A nanobody against RQC P-site tRNA stabilizing factor

The starting design was a 121-residue nanobody (VHH) that sat with its three CDR loops against strands and loops of RQC P-site tRNA stabilizing factor, from the Terrabacteria group. All structures and binding outcomes here were predicted computationally, not measured. Numbering runs sequentially along each chain and follows no antibody scheme.

Target sequence: MRIDKYLKVSRLVKRRTLAKEVCEHGHVIVNGKVVKPGHEVNVGDELELQLPSGVRRVVIEKIAENVPAKAAAELYREV

Starting design: QVQLVETGGGLVQPGGSLRLSCTASGFDIEDWAMNWVRQAPGKGLEWLSSIVGPGATITYADSVKGRFTISRDNAKNTLYLQMNSLQPDDTAVYFCARLNGAGRISPRGYWGQGTQVTVSS

The binder's Asp31 made a backbone hydrogen bond with target Val34, as its Ala33 and Asn100 did with target Gly32. Trp32 in CDR1 covered that target loop, while Val52 and Pro54 in CDR2 rested on target Ile29 and Val34 respectively. In CDR3, the Ala102 backbone bonded to target Glu48 and Arg57, and Arg104 formed a salt bridge with target Glu46. All substitutions were made in the binder, each time on the running best.

The first candidate had aspartate in place of Asn100, which lay against target Asn31, and phenylalanine in place of Arg104, the partner of target Glu46. It was predicted to underperform the starting design. Asp100 lost the backbone bond to target Gly32, and Phe104 lay on target Glu46 and Val79 with no salt bridge. The shift toward negative charge may have been unfavorable beside a glutamate.

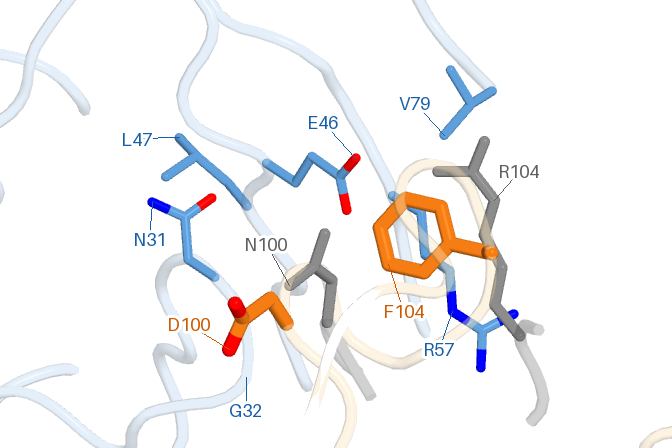
Phenylalanine in place of Arg104 and aspartate in place of Asn100, with old side chains gray, new ones orange, and target residues including Asn31, Glu46 and Val79 blue. The close-ups each come from a single predicted structure, whose polar contacts are dashed; some don't hold up in repeat predictions, and the text doesn't count them.

Next came glycine in place of Asp31, backbone-bonded to target Val34, and threonine in place of Val52, which touched target Ile29. The pair was computed to be affinity-reducing. No reliable pose emerged, but glycine may have loosened CDR1, or a hydroxyl may have suited the nonpolar contact poorly.

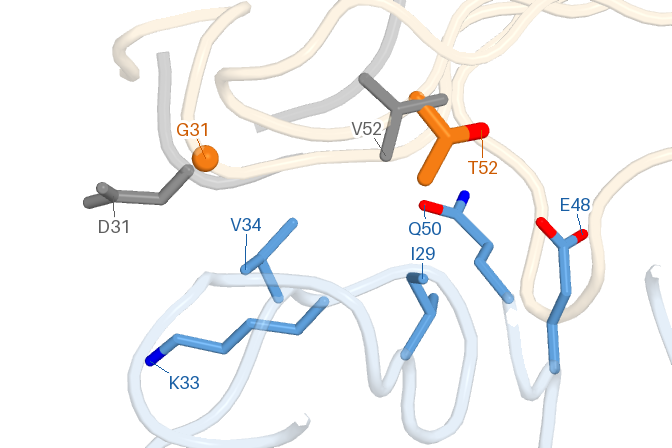
Threonine in place of Val52 and glycine in place of Asp31, with target Ile29, Lys33 and Val34.

Methionine in place of Gly53, which grazed target Val34, was combined with phenylalanine in place of Asn100, which held target Asn31 and Gly32. Predicted affinity was far lower than for the running best. The binder could not be placed with confidence, so crowding by the larger side chains was only a possibility.

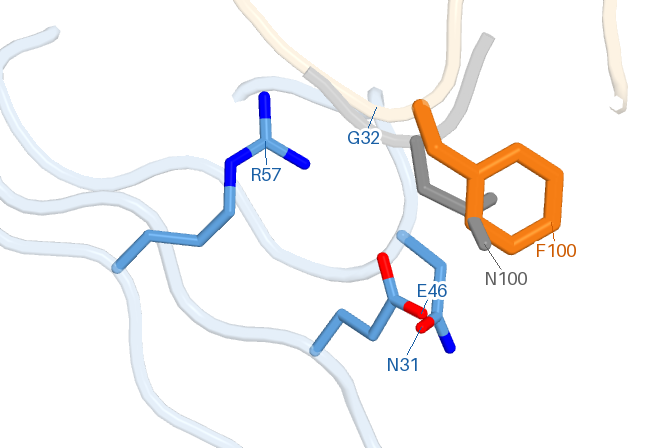
Phenylalanine in place of Asn100, with target Asn31, Gly32 and Glu46.

Another candidate had leucine in place of Asn100, on the same target loop, and lysine in place of Gly101, which brushed target Gly32 and Glu48. Together they greatly weakened the modelled interaction. The pose was uncertain, leaving no contacts to explain why.

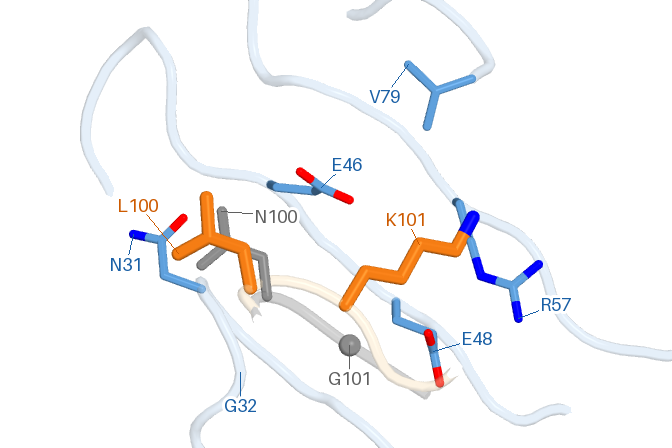
Leucine in place of Asn100 and lysine in place of Gly101, laid onto the earlier pose, with target Asn31, Glu46 and Glu48.

Tyrosine in place of Trp32, which covered target Gly32 and Lys33, came with glutamate in place of the lightly contacting Gly101. This candidate was predicted to underperform the running best by a wide margin. It had no dependable pose, though repulsion from target Glu46 and Glu48 or the smaller ring could have contributed.

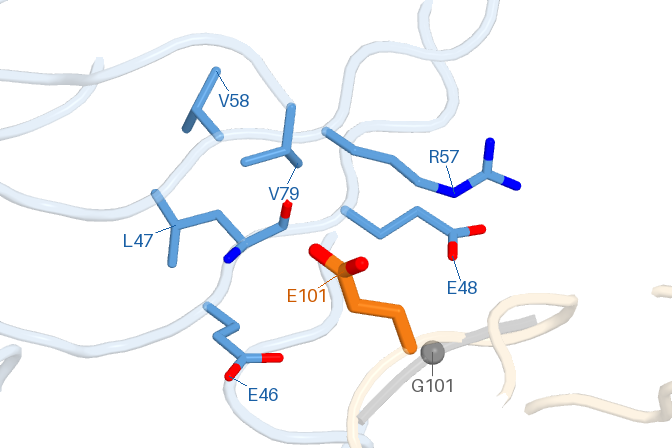
Glutamate in place of Gly101, with target Glu46, Glu48 and Arg57.

Asparagine in place of Asp31 and leucine in place of Val52 altered the residues meeting target Val34 and Ile29. The prediction classed them as affinity-reducing. With the pose unresolved, the cost of these conservative substitutions went unexplained.

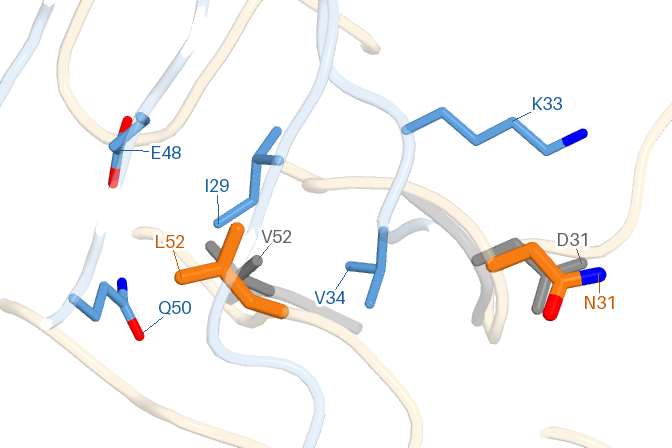
Leucine in place of Val52 and asparagine in place of Asp31, with target Ile29 and Val34.

Isoleucine in place of Leu99, which skimmed target Asn31 and Gly32, was paired with lysine in place of Arg104, salt-bridged to target Glu46. Computed affinity was much lower, and no trustworthy pose was found. Preserving hydrophobicity and charge was apparently not enough, so side-chain shape may have mattered.

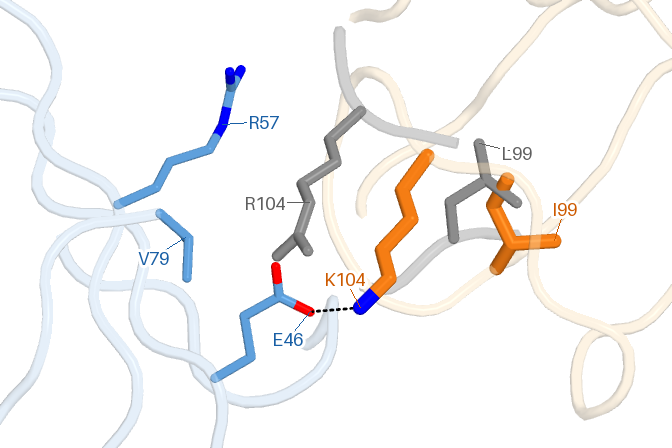
Lysine in place of Arg104 and isoleucine in place of Leu99, with target Glu46, Arg57 and Val79.

Glutamine in place of Asp31 and aspartate in place of Trp32 changed the stretch lying along target Gly32 to Val34. This was expected to weaken the interaction severely. The binding geometry was uncertain, but removal of the broad indole ring was a plausible cause.

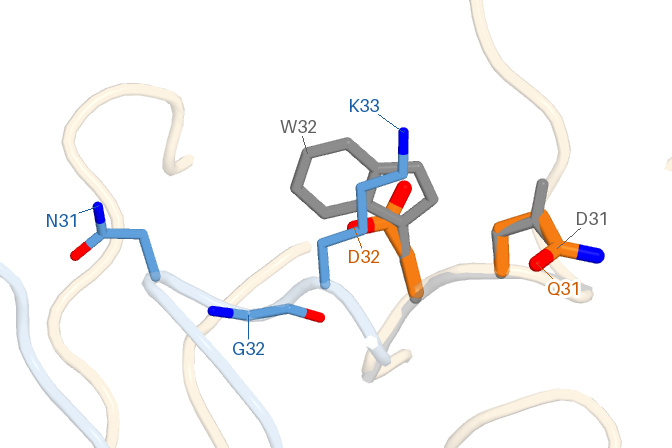
Aspartate in place of Trp32 and glutamine in place of Asp31, laid onto the earlier pose, with target Gly32 and Lys33.

Proline in place of Ala102, whose backbone bonded to target Glu48 and Arg57, came with lysine in place of Arg108, which had no lasting target contact. The candidate was predicted to outperform the running best by far, and both substitutions were carried forward. Pro102 traded those bonds for packing against target Glu48, while Lys108 stayed unengaged. The binder's Asn100 gained a hydrogen bond to target Glu46, its Asp31 met target Lys33, and its Arg104 neared the like-charged target Arg57. Proline may have settled CDR3 favorably, although neither substitution was tested alone.

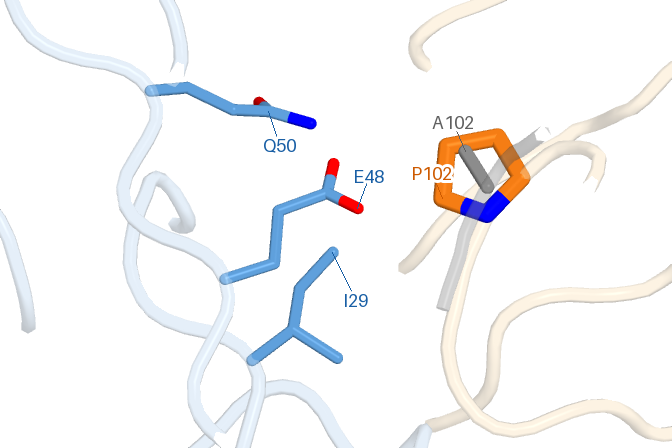
Proline in place of Ala102, with target Ile29, Glu48 and Gln50.

The next candidate had tyrosine in place of both Val52, on target Ile29, and Asn100, now bonded to target Glu46 as well as Gly32. It was modelled as affinity-reducing. Tyr52 added contact with target Val34 and a hydrogen bond to target Gln50, while Tyr100 lay against target Glu46 without bonding to it. The extra packing perhaps failed to repay that lost bond and the shifts nearby.

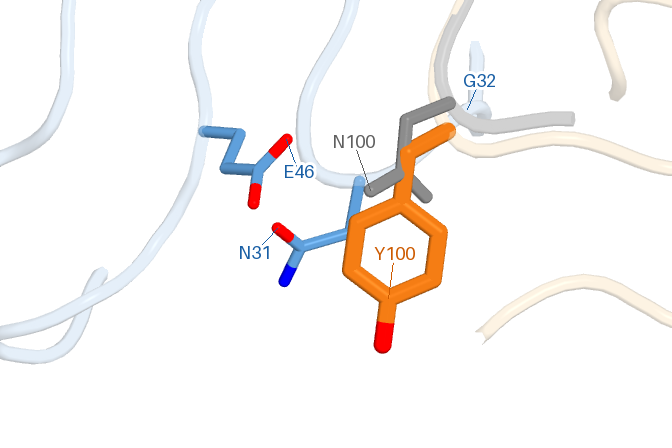
Tyrosine in place of Asn100, with target Asn31, Gly32 and Glu46.

Lysine in place of Ile58, a CDR2 residue with no persistent target contact, was tried alone. Predicted affinity was far lower. Lys58 made no stable contact either, yet the binder's Asn100 lost its bond to target Glu46, and its Pro54 moved from target Val34 to Gly26. The effect seemed indirect, perhaps acting through loop support.

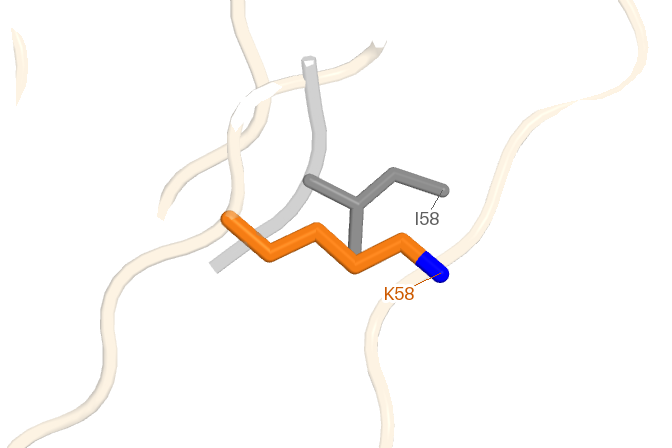
Lysine in place of Ile58, with no target residue near enough to draw.

Threonine in place of Pro102, which leaned on target Glu48, followed. It strengthened the predicted interaction and was carried forward. Thr102 restored the backbone bonds to target Glu48 and Arg57, kept the packing, and added a side-chain hydrogen bond to that glutamate. Its backbone NH and hydroxyl, both absent from proline, probably suited the carboxylate.

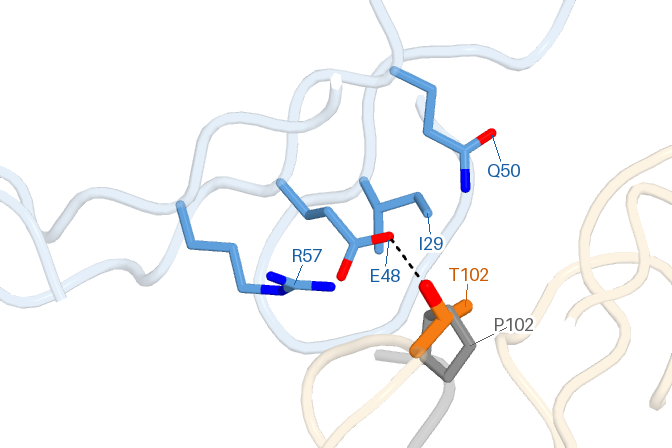
Threonine in place of Pro102, with target Glu48, Gln50 and Arg57.

Histidine in place of Gly53 and asparagine in place of Leu99 changed residues that only grazed the target, the former at Val34 and the latter at Asn31 and Gly32. The pair was computed to underperform the running best heavily. His53 brushed target His25 and Gly26, and Asn99 kept leucine's faint contacts, which did little to explain the drop.

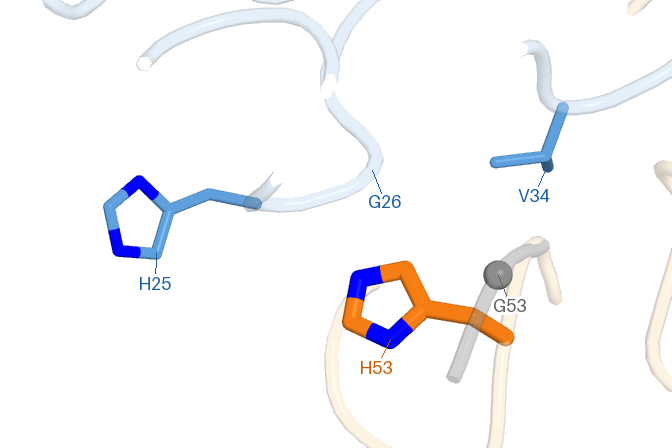
Histidine in place of Gly53, with target His25, Gly26 and Val34.

Glutamine in place of Trp32, the ring over target Gly32 and Lys33, was tested singly. It was predicted to be strongly affinity-reducing. Gln32 hardly reached either residue, suggesting that this loop needed a broad, flat side chain against it.

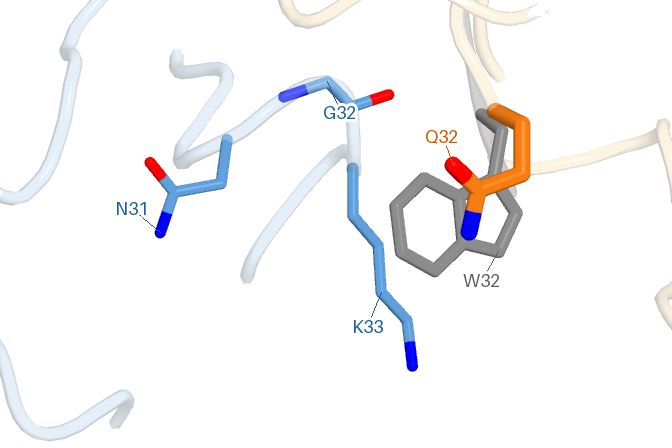
Glutamine in place of Trp32, with target Asn31, Gly32 and Lys33.

Then came tryptophan in place of Asp31, backbone-bonded to target Val34. Predicted affinity was similar, and the running best stayed unchanged. Trp31 kept the bond and also lay against that valine, but the added surface seemed to bring little net benefit.

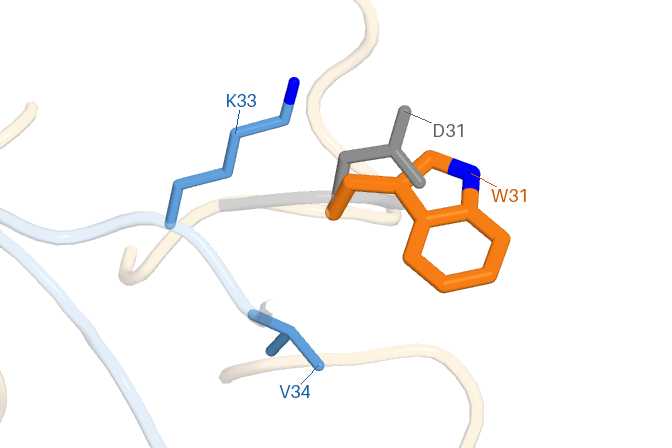
Tryptophan in place of Asp31, with target Lys33 and Val34.

Threonine in place of Ile58, which lacked a regular target contact, was combined with alanine in place of Thr102, bonded to target Glu48 and Arg57. They sharply weakened the computed interaction. Ala102 kept the backbone bonds but lost the side-chain bond and packing at target Glu48. That loss probably mattered, though Thr58, still out of contact, may have shared the cost.

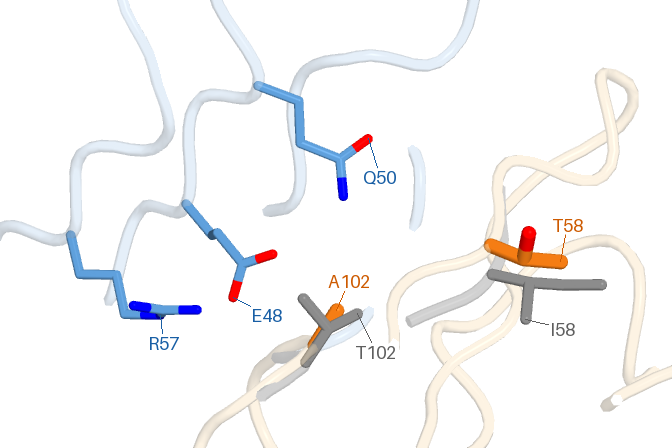
Alanine in place of Thr102 and threonine in place of Ile58, with target Glu48 and Arg57.

Phenylalanine in place of Leu99 and aspartate in place of Gly101 altered residues in faint contact around target Gly32. The candidate was expected to fall far short of the running best. Both new residues merely skimmed target Asn31, and the binder's Thr102 lost its hydrogen bonds to target Glu48 and Arg57, although its Thr57 gained one to target Gln50. A carboxylate near the target's glutamates may have displaced CDR3.

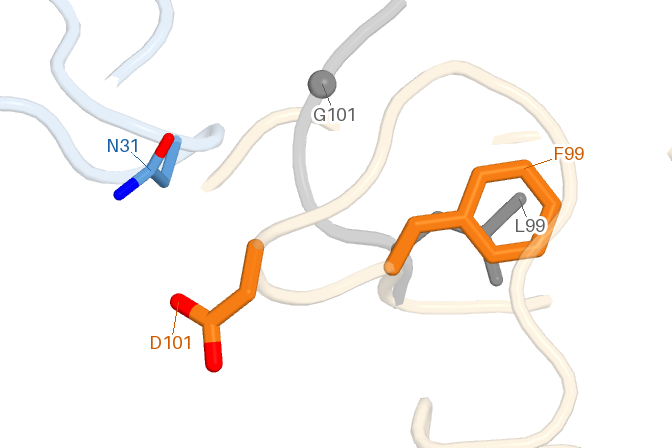
Aspartate in place of Gly101 and phenylalanine in place of Leu99, with target Asn31 and the old binder laid onto the new pose.

Alanine in place of Thr102, which held target Glu48, came with glycine in place of Arg104, which met target Glu46 and Arg57. The prediction classed the pair as severely affinity-reducing. The Ala102 backbone bonded to target Glu46 instead, and Gly104 made no lasting contact. Trimming both side chains probably let CDR3 slip along the strand.

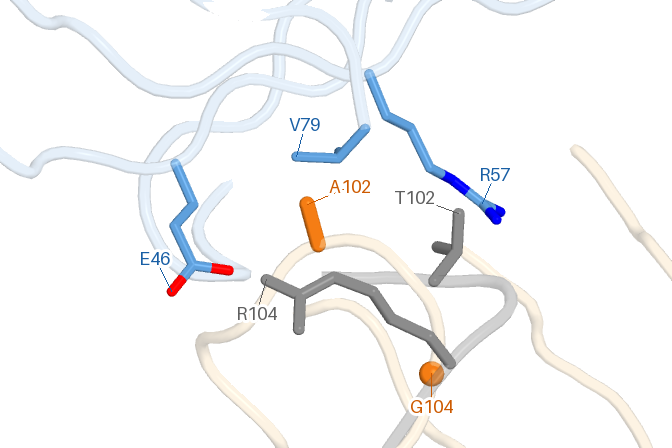
Alanine in place of Thr102 and glycine in place of Arg104, with target Glu46 and Arg57 and the old binder laid onto the new pose.

Tryptophan in place of Gly55, which had no stable target contact, was paired with phenylalanine in place of Gly101, which brushed target Gly32 and Glu48. Predicted affinity was higher, and both were kept. Trp55 hydrogen-bonded to the backbone of target His25, and Phe101 lay across target Glu46, Glu48, Arg57 and Val79. The binder's Arg104 exchanged its salt bridge for a bond to the backbone of target Val79. The phenyl ring probably suited the valine and the nonpolar stems of the charged side chains, but its share could not be separated from that of Trp55.

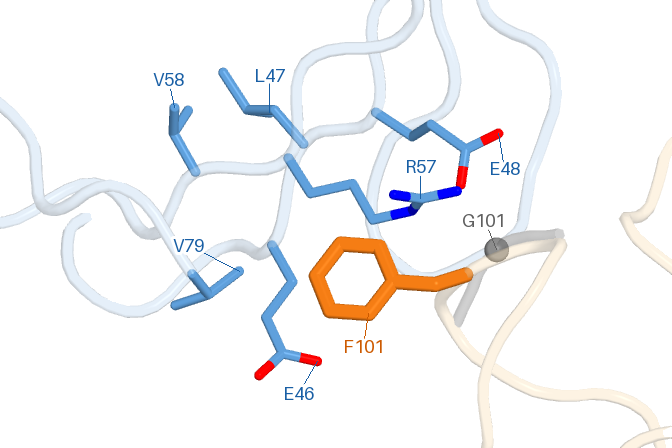
Phenylalanine in place of Gly101, with target Glu46, Glu48, Arg57 and Val79.

That candidate was the best overall, differing from the start by Trp55, Phe101, Thr102 and Lys108. It was predicted to bind far better than the starting design, with a confidently modelled interface.

Final design: QVQLVETGGGLVQPGGSLRLSCTASGFDIEDWAMNWVRQAPGKGLEWLSSIVGPWATITYADSVKGRFTISRDNAKNTLYLQMNSLQPDDTAVYFCARLNFTGRISPKGYWGQGTQVTVSS

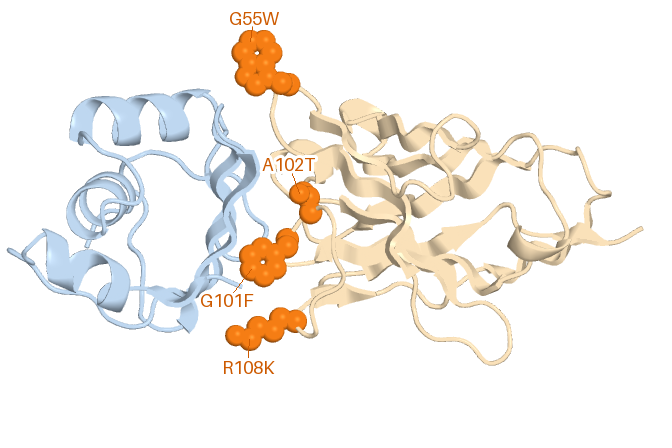
The whole final complex, with the target pale blue, the binder pale orange, and side chains that differ from the start as orange spheres.

Overall, the predictions favored a binder that paired backbone to backbone with target Gly32 and Val34 through its positions 31, 33 and 100. The clearest side-chain preferences were a broad aromatic ring at binder position 32 and threonine at 102, whose hydroxyl could bond to target Glu48. Binder position 31 accepted either aspartate or tryptophan. On the weaker evidence of paired substitutions, the predictions favored a compact, nonpolar Val52 on target Ile29, an Asn100 amide toward target Glu46, aromatic rings at binder positions 55 and 101, and arginine at 104, even without its salt bridge.

The predictions disfavored small polar replacements for the binder's Trp32, and lysine in place of Ile58 despite its lack of target contact. Charged residues at binder position 101, bulky ones at 53, and replacements for Leu99 or Asn100 also looked best avoided, though each was only ever tried alongside another substitution.